Designing a nanobody against an Absidia repens zinc-binding domain protein

The target is the reverse transcriptase zinc-binding domain-containing protein from Absidia repens, possibly a single domain of it: MSTPPFSTKSSPLSPAGTDIFWKAPMTPEARTIWYKILVGKVPLRHFLRQIGRSTSSLCHLCTTSFKDTLHFQVGCPTKNDVWTSVLGYFFPHLHFSIDCLYTIMTTLTWPSTIWNPSHLLVVIGTTLRCIWIGHWQSSIHNIPFQRQHLVKRAIRETLHILTPLPLDD

The starting nanobody, numbered sequentially along its chain, is: QVQLQESGGGLVQAGGSLRLSCVASGRTFNLDRAVWFRQAPGKERKFVAAINLFGTEYAESVKGRFTISRDNAKNTVHLQMNSLKPEDTAVYYCHSFDVDGFENYWGKGTQVTVSS

Backbone model:
């Protein structure tokens, strides 16, 4: 039985997935956030402890145990509602389980039913950015995590990226 | 209030064609994105086809036979169904989501029956 072909620490991630990731037209900020996940550099708890902002490992949004990155990224019910809403808008023909979405985000591999991976990665990257900002605004600045606003923002930003731009005026 | 209305269903023999329409009304709503679902008796509602601003998607069972299109002037989405099979028998529902209003809209459905 073979192990996965790549590690979270370095290249070589899947060459095909890596190539699409760097060519997809997601924003630089979204790509940077996603890259931190790919290389396992999400220093949530000790970064917050370093600046004295938090002593709790519980998810402040759902108040359940916050044991791993799966919950932080996709598994939190509040965050998963945002994921489900945005992905259902763009891919109504697909179902993205929590585990499936986590696998795509951490390994850059996806089901063969995805025939336009570049669009998938833009949708995921844009949504990830919106959730990331909303999480930290809520955790650090006590700004409410507004699910509907984040869904609207993620959809609008993605449409702006993927819809052909009008001629320059 | 936004309303979706399906039309164009009916009884057709296998191999035949039907054209479904979904018309949206409402001051602040456009069919920039629309999805067709269908529900056979005793089954779960299933995806058929979708159209949005950057393309179309189809369920594998209808690829090559069904075509979704949009008429922006009439705020209408169509589903052209060719080479119909008895397995296509279902109530067909039009669905859209108004991003600005954060609202889901469903039509009442239109019956399609394909006889062998």
């Amino acid at each position: 039985m073979s192990t996965p072909p790549f590690s979270t620490k370095s290249s070589p991630l899947s060459p095909a997935g890596t190539d699409i990731f760097w060519k997809a037209p997601m924003t630089p900020e979204a790509r940077t956030i996603w890259y931190k996940i790919l290389v396992g550099k999400v220093p949530l708890r000790h970064f917050l402890r370093q600046i004295g902002r938090s002593t709790s490992s519980l998810c402040h949004l759902c108040t359940t145990s916050f044991k791993d990155t799966l919950h932080f990224q996709v598994g939190c019910p509040t965050k998963n509602d945002v994921w489900t809403s945005v992905l259902g808008y763009f891919f109504p023909h697909l179902h993205f389980s929590i585990d499936c979405l986590y696998t795509i985000m951490t390994t850059l591999t996806w089901p063969s039913t995805i025939w336009n991976p570049s669009h998938l990665l833009v949708v995921i990257g844009t949504t990830l950015r919106c959730i990331w900002i909303g999480h930290w605004q809520s955790s650090i600045h006590n700004i409410p995590f507004q699910r509907q606003h984040l869904v609207k923002r993620a959809i609008r930003e993605t449409l702006h990226i993927l819809t052909p731009l009008p001629l320059d005026d | 209030q936004v309303q979706l209305q399906e039309s164009g269903g009916g009884l057709v023999q296998a191999g035949g064609s039907l054209r479904l329409s979904c018309v949206a009304s409402g001051r602040t709503f456009n069919l920039d994105r629309a999805v067709w679902f269908r529900q056979a008796p005793g089954k779960e509602r299933k995806f058929v086809a979708a159209i949005n601003l950057f393309g179309t998607e189809y369920a594998e069972s209808v690829k090559g036979r069904f075509t979704i299109s949009r008429d922006n002037a009439k705020n209408t989405v169509h589903l052209q169904m060719n080479s119909l099979k008895p397995e296509d028998t279902a109530v067909y529902y039009c669905h859209s989501f108004d991003v600005d209003g954060f609202e889901n809209y469903w039509g009442k459905g239109t019956q399609v029956t394909v006889s062998s």

All structures and outcomes here are computed by a structural model, so they are plausible predictions that no measurement has verified.

Does the R33L variant lose or gain affinity relative to the starting design? Prediction: it loses a great deal. Arg33, in the binder's CDR1, hydrogen-bonds to the backbone of target Gly88 and Tyr89 and lies against Tyr89. With leucine, whose side chain cannot make those bonds, the model finds no reliable binding arrangement.

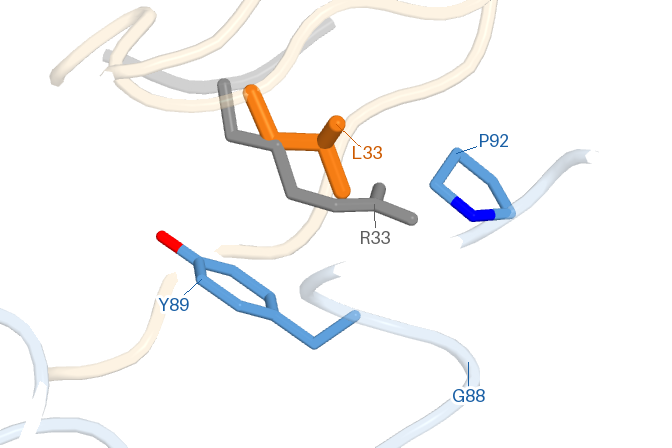
R33L beside target Gly88, Tyr89 and Pro92, with the old side chain gray, the new one orange and target residues blue. Only one of the repeated predictions is pictured each time, with dashes for its possible hydrogen bonds; the text follows the consensus of the predictions, so the two can differ.

Does F54L/F97D/V99A improve affinity for the target? Prediction: no, affinity drops sharply. Binder Phe54, in CDR2, rests against target Phe90, His119, Leu159 and Leu162. In CDR3, Phe97 meets target Tyr89, and Val99 meets Tyr89, Lys152 and Ile155. The variant cannot be placed confidently, perhaps because so much nonpolar surface is gone, but no single substitution can be blamed.

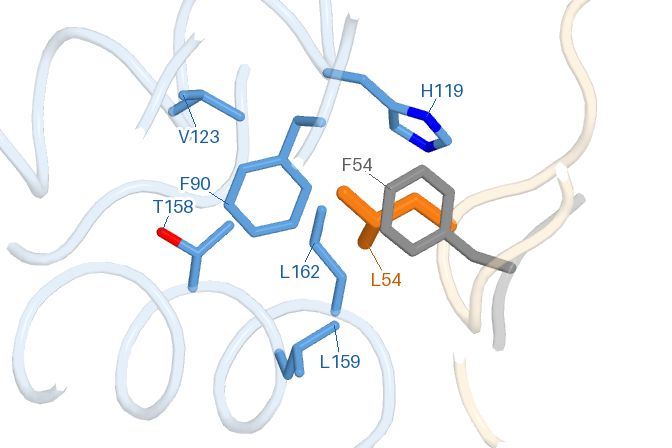
F54L among target Phe90, His119, Leu159 and Leu162.

Which direction does binding move with V99I? Prediction: nowhere; it stays about flat. Isoleucine keeps valine's contacts and extends to target Arg156, while binder Leu53 settles against target Thr163. The extra methylene apparently fits without adding much, so the starting design remains the incumbent, the best so far.

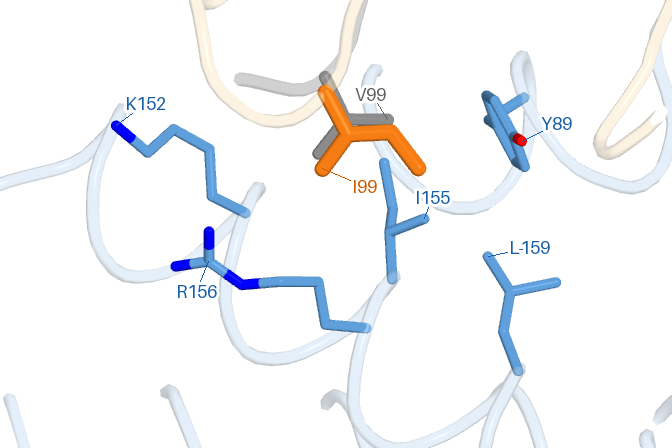
V99I with target Tyr89, Lys152, Ile155 and Arg156.

Does the F102G variant lose or gain affinity against the incumbent? Prediction: it loses heavily. Binder Phe102, in CDR3, covers Gln148, Val151 and Lys152 on a target helix. Glycine removes the ring and loosens the backbone, either of which could explain why no dependable complex emerges.

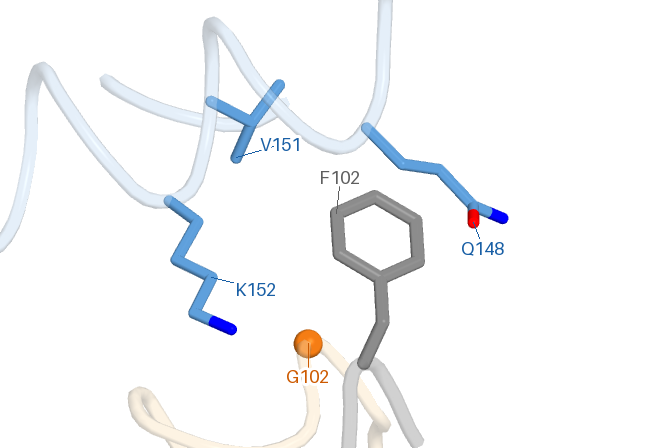
F102G next to target Gln148, Val151 and Lys152.

Can you say whether L53P improves affinity? Prediction: yes, it improves. Leu53, in the binder's CDR2, only grazes target Thr163, whereas proline sits against both Leu159 and Thr163. Its compact ring probably suits this surface and may also steady the loop. This variant becomes the incumbent.

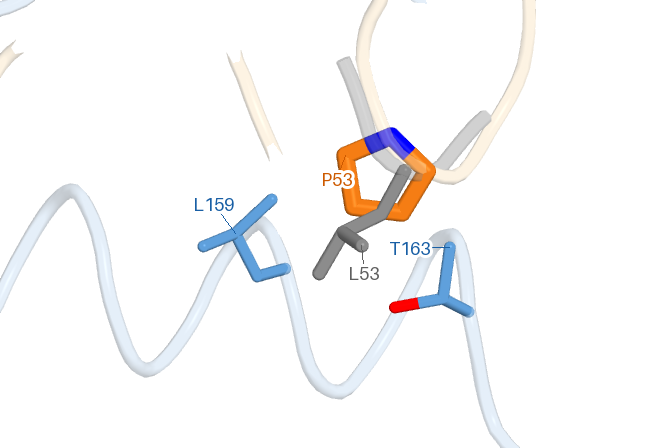
L53P alongside target Leu159 and Thr163.

Which way does binding move with N30K/D32N/E57T? Prediction: it stays roughly level. Binder positions 30 and 32, in CDR1, make no lasting target contact before or after. In CDR2, Glu57 touches target His93 and Trp115, and threonine keeps only His93. The combination seems tolerated but is not carried forward.

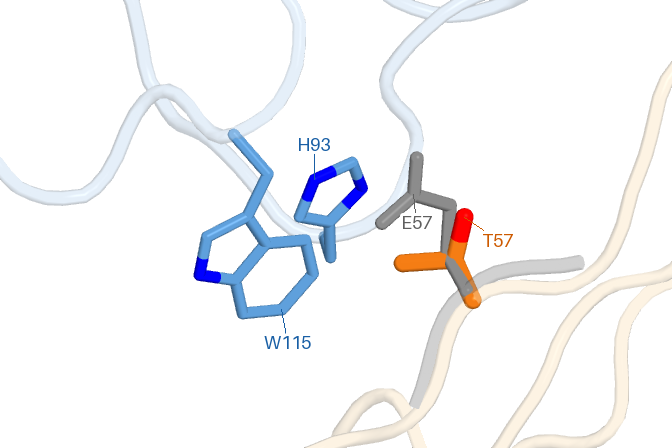
E57T near target His93 and Trp115.

Is affinity lost or gained with F54Y? Prediction: it is gained. Binder Tyr54 keeps the aromatic ring against target Phe90, His119, Leu159 and Leu162 but gives up a contact with Thr163. Meanwhile Phe47, in the binder's framework, reaches target Trp115. No hydrogen bond appears for the new hydroxyl, so a small shift in seating may be responsible. Tyr54 joins Pro53 in the incumbent.

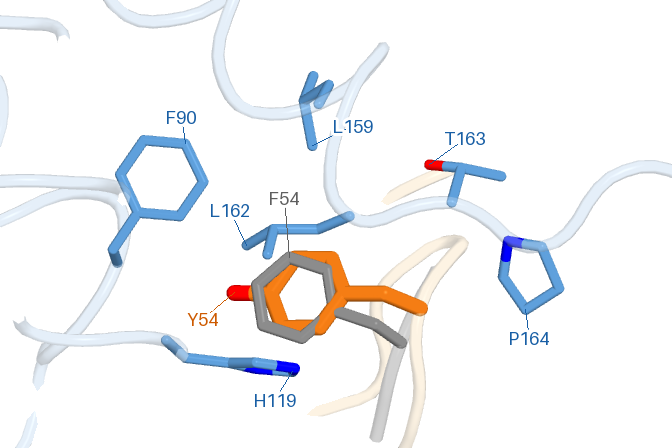
F54Y amid target Phe90, His119, Leu159, Leu162 and Thr163.

Does V99I improve affinity on this background? Prediction: no, affinity is about steady. Binder Ile99 again adds target Arg156 to Tyr89, Lys152 and Ile155. An additional contact need not be additional strength, and the incumbent keeps valine.

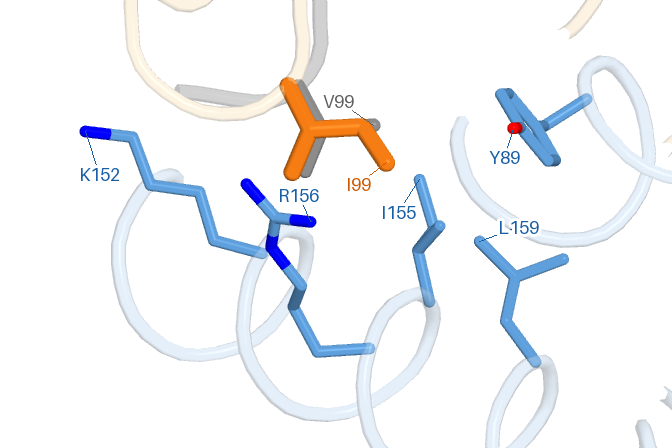
V99I facing target Tyr89, Lys152, Ile155 and Arg156.

In which direction does P53Q move binding? Prediction: downward. Glutamine holds on to target Leu159 but loses Thr163, and binder Phe47 parts from target Trp115. A flexible, polar side chain probably seats the loop less well than proline does.

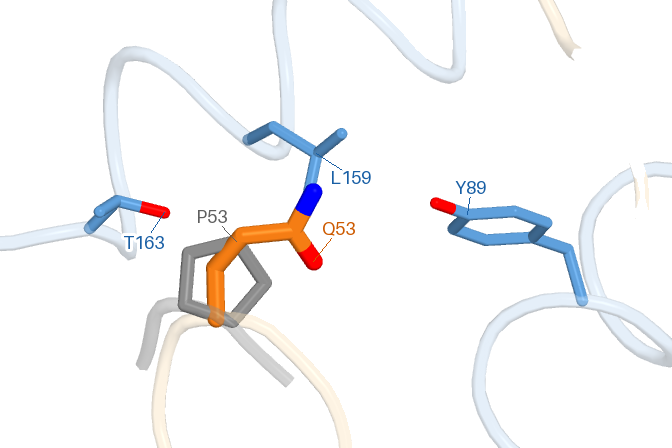
P53Q with target Tyr89, Leu159 and Thr163.

Does the P53M variant lose or gain affinity? Prediction: it loses a lot. Methionine keeps target Thr163 but loses Leu159. Binder Phe47 again leaves target Trp115, although binder Glu57 picks up His93. Since methionine is nonpolar, proline's shape or rigidity seems to matter more than hydrophobicity alone. The contacts do not explain why this drop is so large.

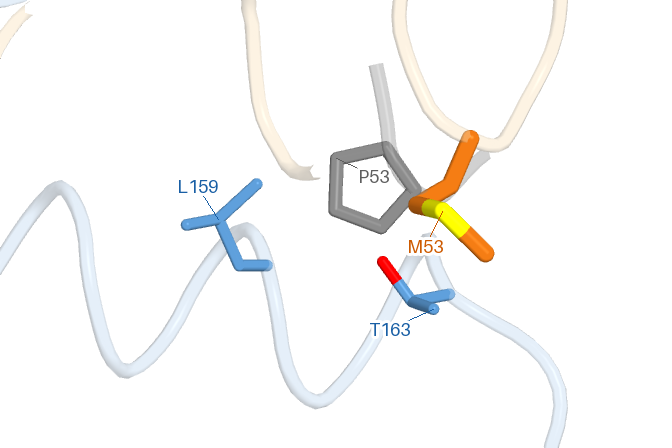
P53M beside target Leu159 and Thr163.

Does Y58N strengthen binding? Prediction: no, it holds about steady. Tyr58, in the binder's CDR2, merely brushes target Trp115, and asparagine does the same. The ring seems to contribute little from this peripheral position, and the incumbent stands.

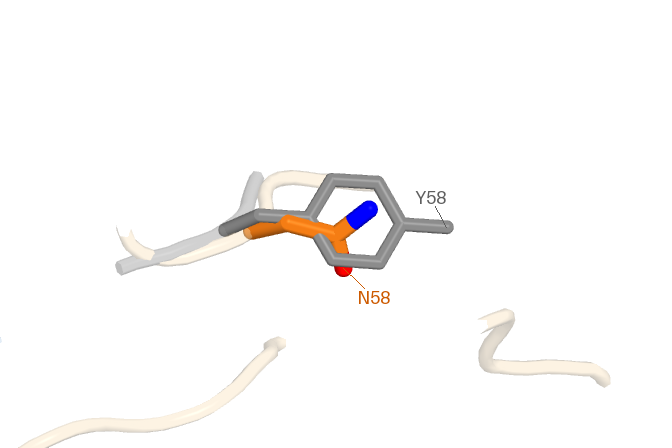
Y58N, with no target residue near enough to be drawn.

Where does binding go with P53V/E57Y/F97Y? Prediction: steeply downward. In the incumbent, binder Pro53 contacts target Leu159 and Thr163, Glu57 contacts Trp115, and Phe97 contacts Tyr89 and Ile155. The variant yields no trustworthy arrangement. Losing proline is a reasonable suspect given its other replacements, but either new tyrosine could also be at fault.

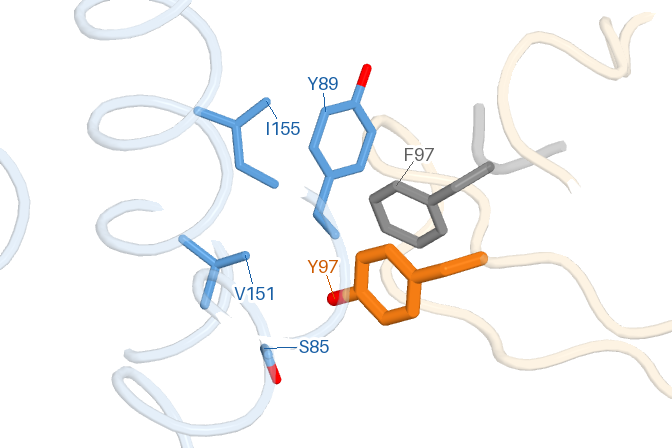
F97Y near target Ser85, Tyr89, Val151 and Ile155.

Does the R33V variant lose or gain affinity against the incumbent? Prediction: it suffers a large loss. Binder Arg33 here leans on target Tyr89 and hydrogen-bonds to its backbone. Valine, like leucine, leaves the model unable to settle on a complex, which suggests that the site needs arginine's reach and hydrogen-bond donors.

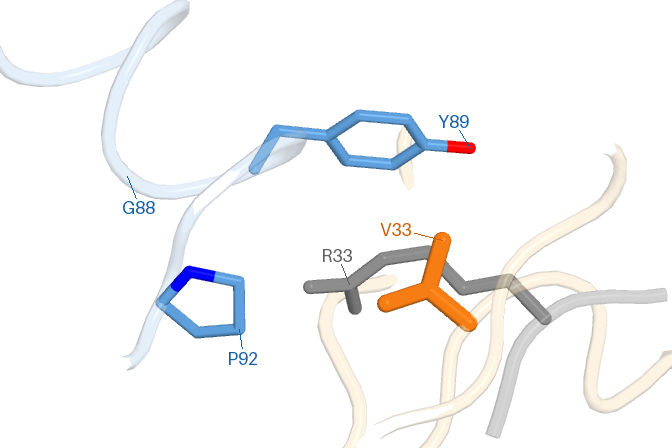
R33V by target Gly88, Tyr89 and Pro92.

Does N52F/Y54F/V99I improve affinity? Prediction: yes, it improves. Asn52, in the binder's CDR2, has no persistent target contact, whereas phenylalanine nestles against the aromatic target residues Tyr89, Phe90 and Trp115. Binder Phe54 keeps tyrosine's partners, Ile99 adds target Arg156, and Arg33 regains its hydrogen bond to the backbone of target Gly88. The new ring at 52 is a plausible contributor, but no variant isolates it. All three substitutions pass into the incumbent.

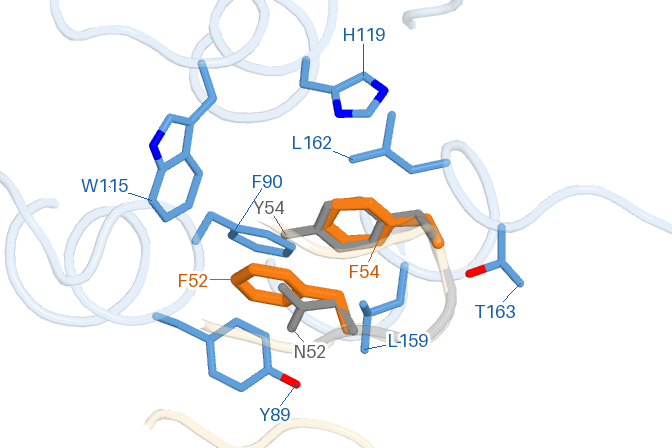
N52F and Y54F with target Tyr89, Phe90, Trp115, His119, Leu159 and Leu162.

Which direction does binding move with F54L? Prediction: downward. Leucine retains target Phe90, Leu159 and Leu162 and adds Thr163, but no longer reaches His119. Binder Phe52 also loses target Tyr89. An aromatic ring probably fills this site better and supports its neighbor, so Phe54 stays.

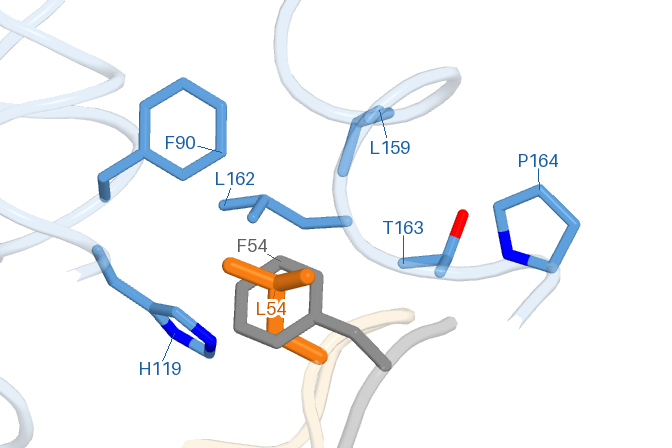
F54L among target Phe90, His119, Leu159, Leu162 and Thr163.

The best design overall carries N52F/L53P/V99I and is predicted to bind far better than the start, with a confidently modelled interface: QVQLQESGGGLVQAGGSLRLSCVASGRTFNLDRAVWFRQAPGKERKFVAAIFPFGTEYAESVKGRFTISRDNAKNTVHLQMNSLKPEDTAVYYCHSFDIDGFENYWGKGTQVTVSS

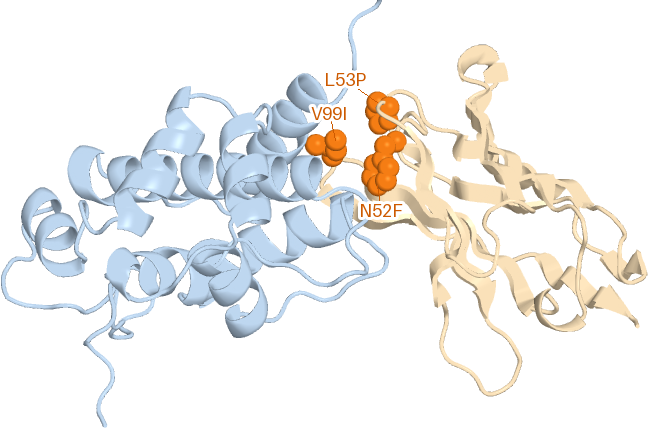
The whole final complex, with the target pale blue, the binder pale orange and side chains that differ from the start as orange spheres.

What, then, does this target want from a binder? The predictions favor arginine at binder position 33, bonded to the backbone of target Gly88 and Tyr89, and an aromatic ring at 54 against target Phe90, His119, Leu159 and Leu162. They favor proline at 53, on target Leu159 and Thr163, and phenylalanine at 102, over target Gln148, Val151 and Lys152. Phenylalanine at 52, facing target Tyr89, Phe90 and Trp115, belongs to the best combination, while valine and isoleucine serve about equally at 99.

Other modelled contacts are never tested on their own. Binder Val35 and Phe47 meet the target loop at Pro92, Phe47 and Glu57 touch Trp115, Phe97 rests on Tyr89, and Asp100 forms a salt bridge with Arg156 and a backbone hydrogen bond to Lys152. The changes tried at binder positions 30, 32, 57 (to threonine) and 58 make little predicted difference. The predictions argue against leucine or valine at 33, glutamine or methionine at 53, leucine at 54, glycine at 102, and trimming several nonpolar contacts at once.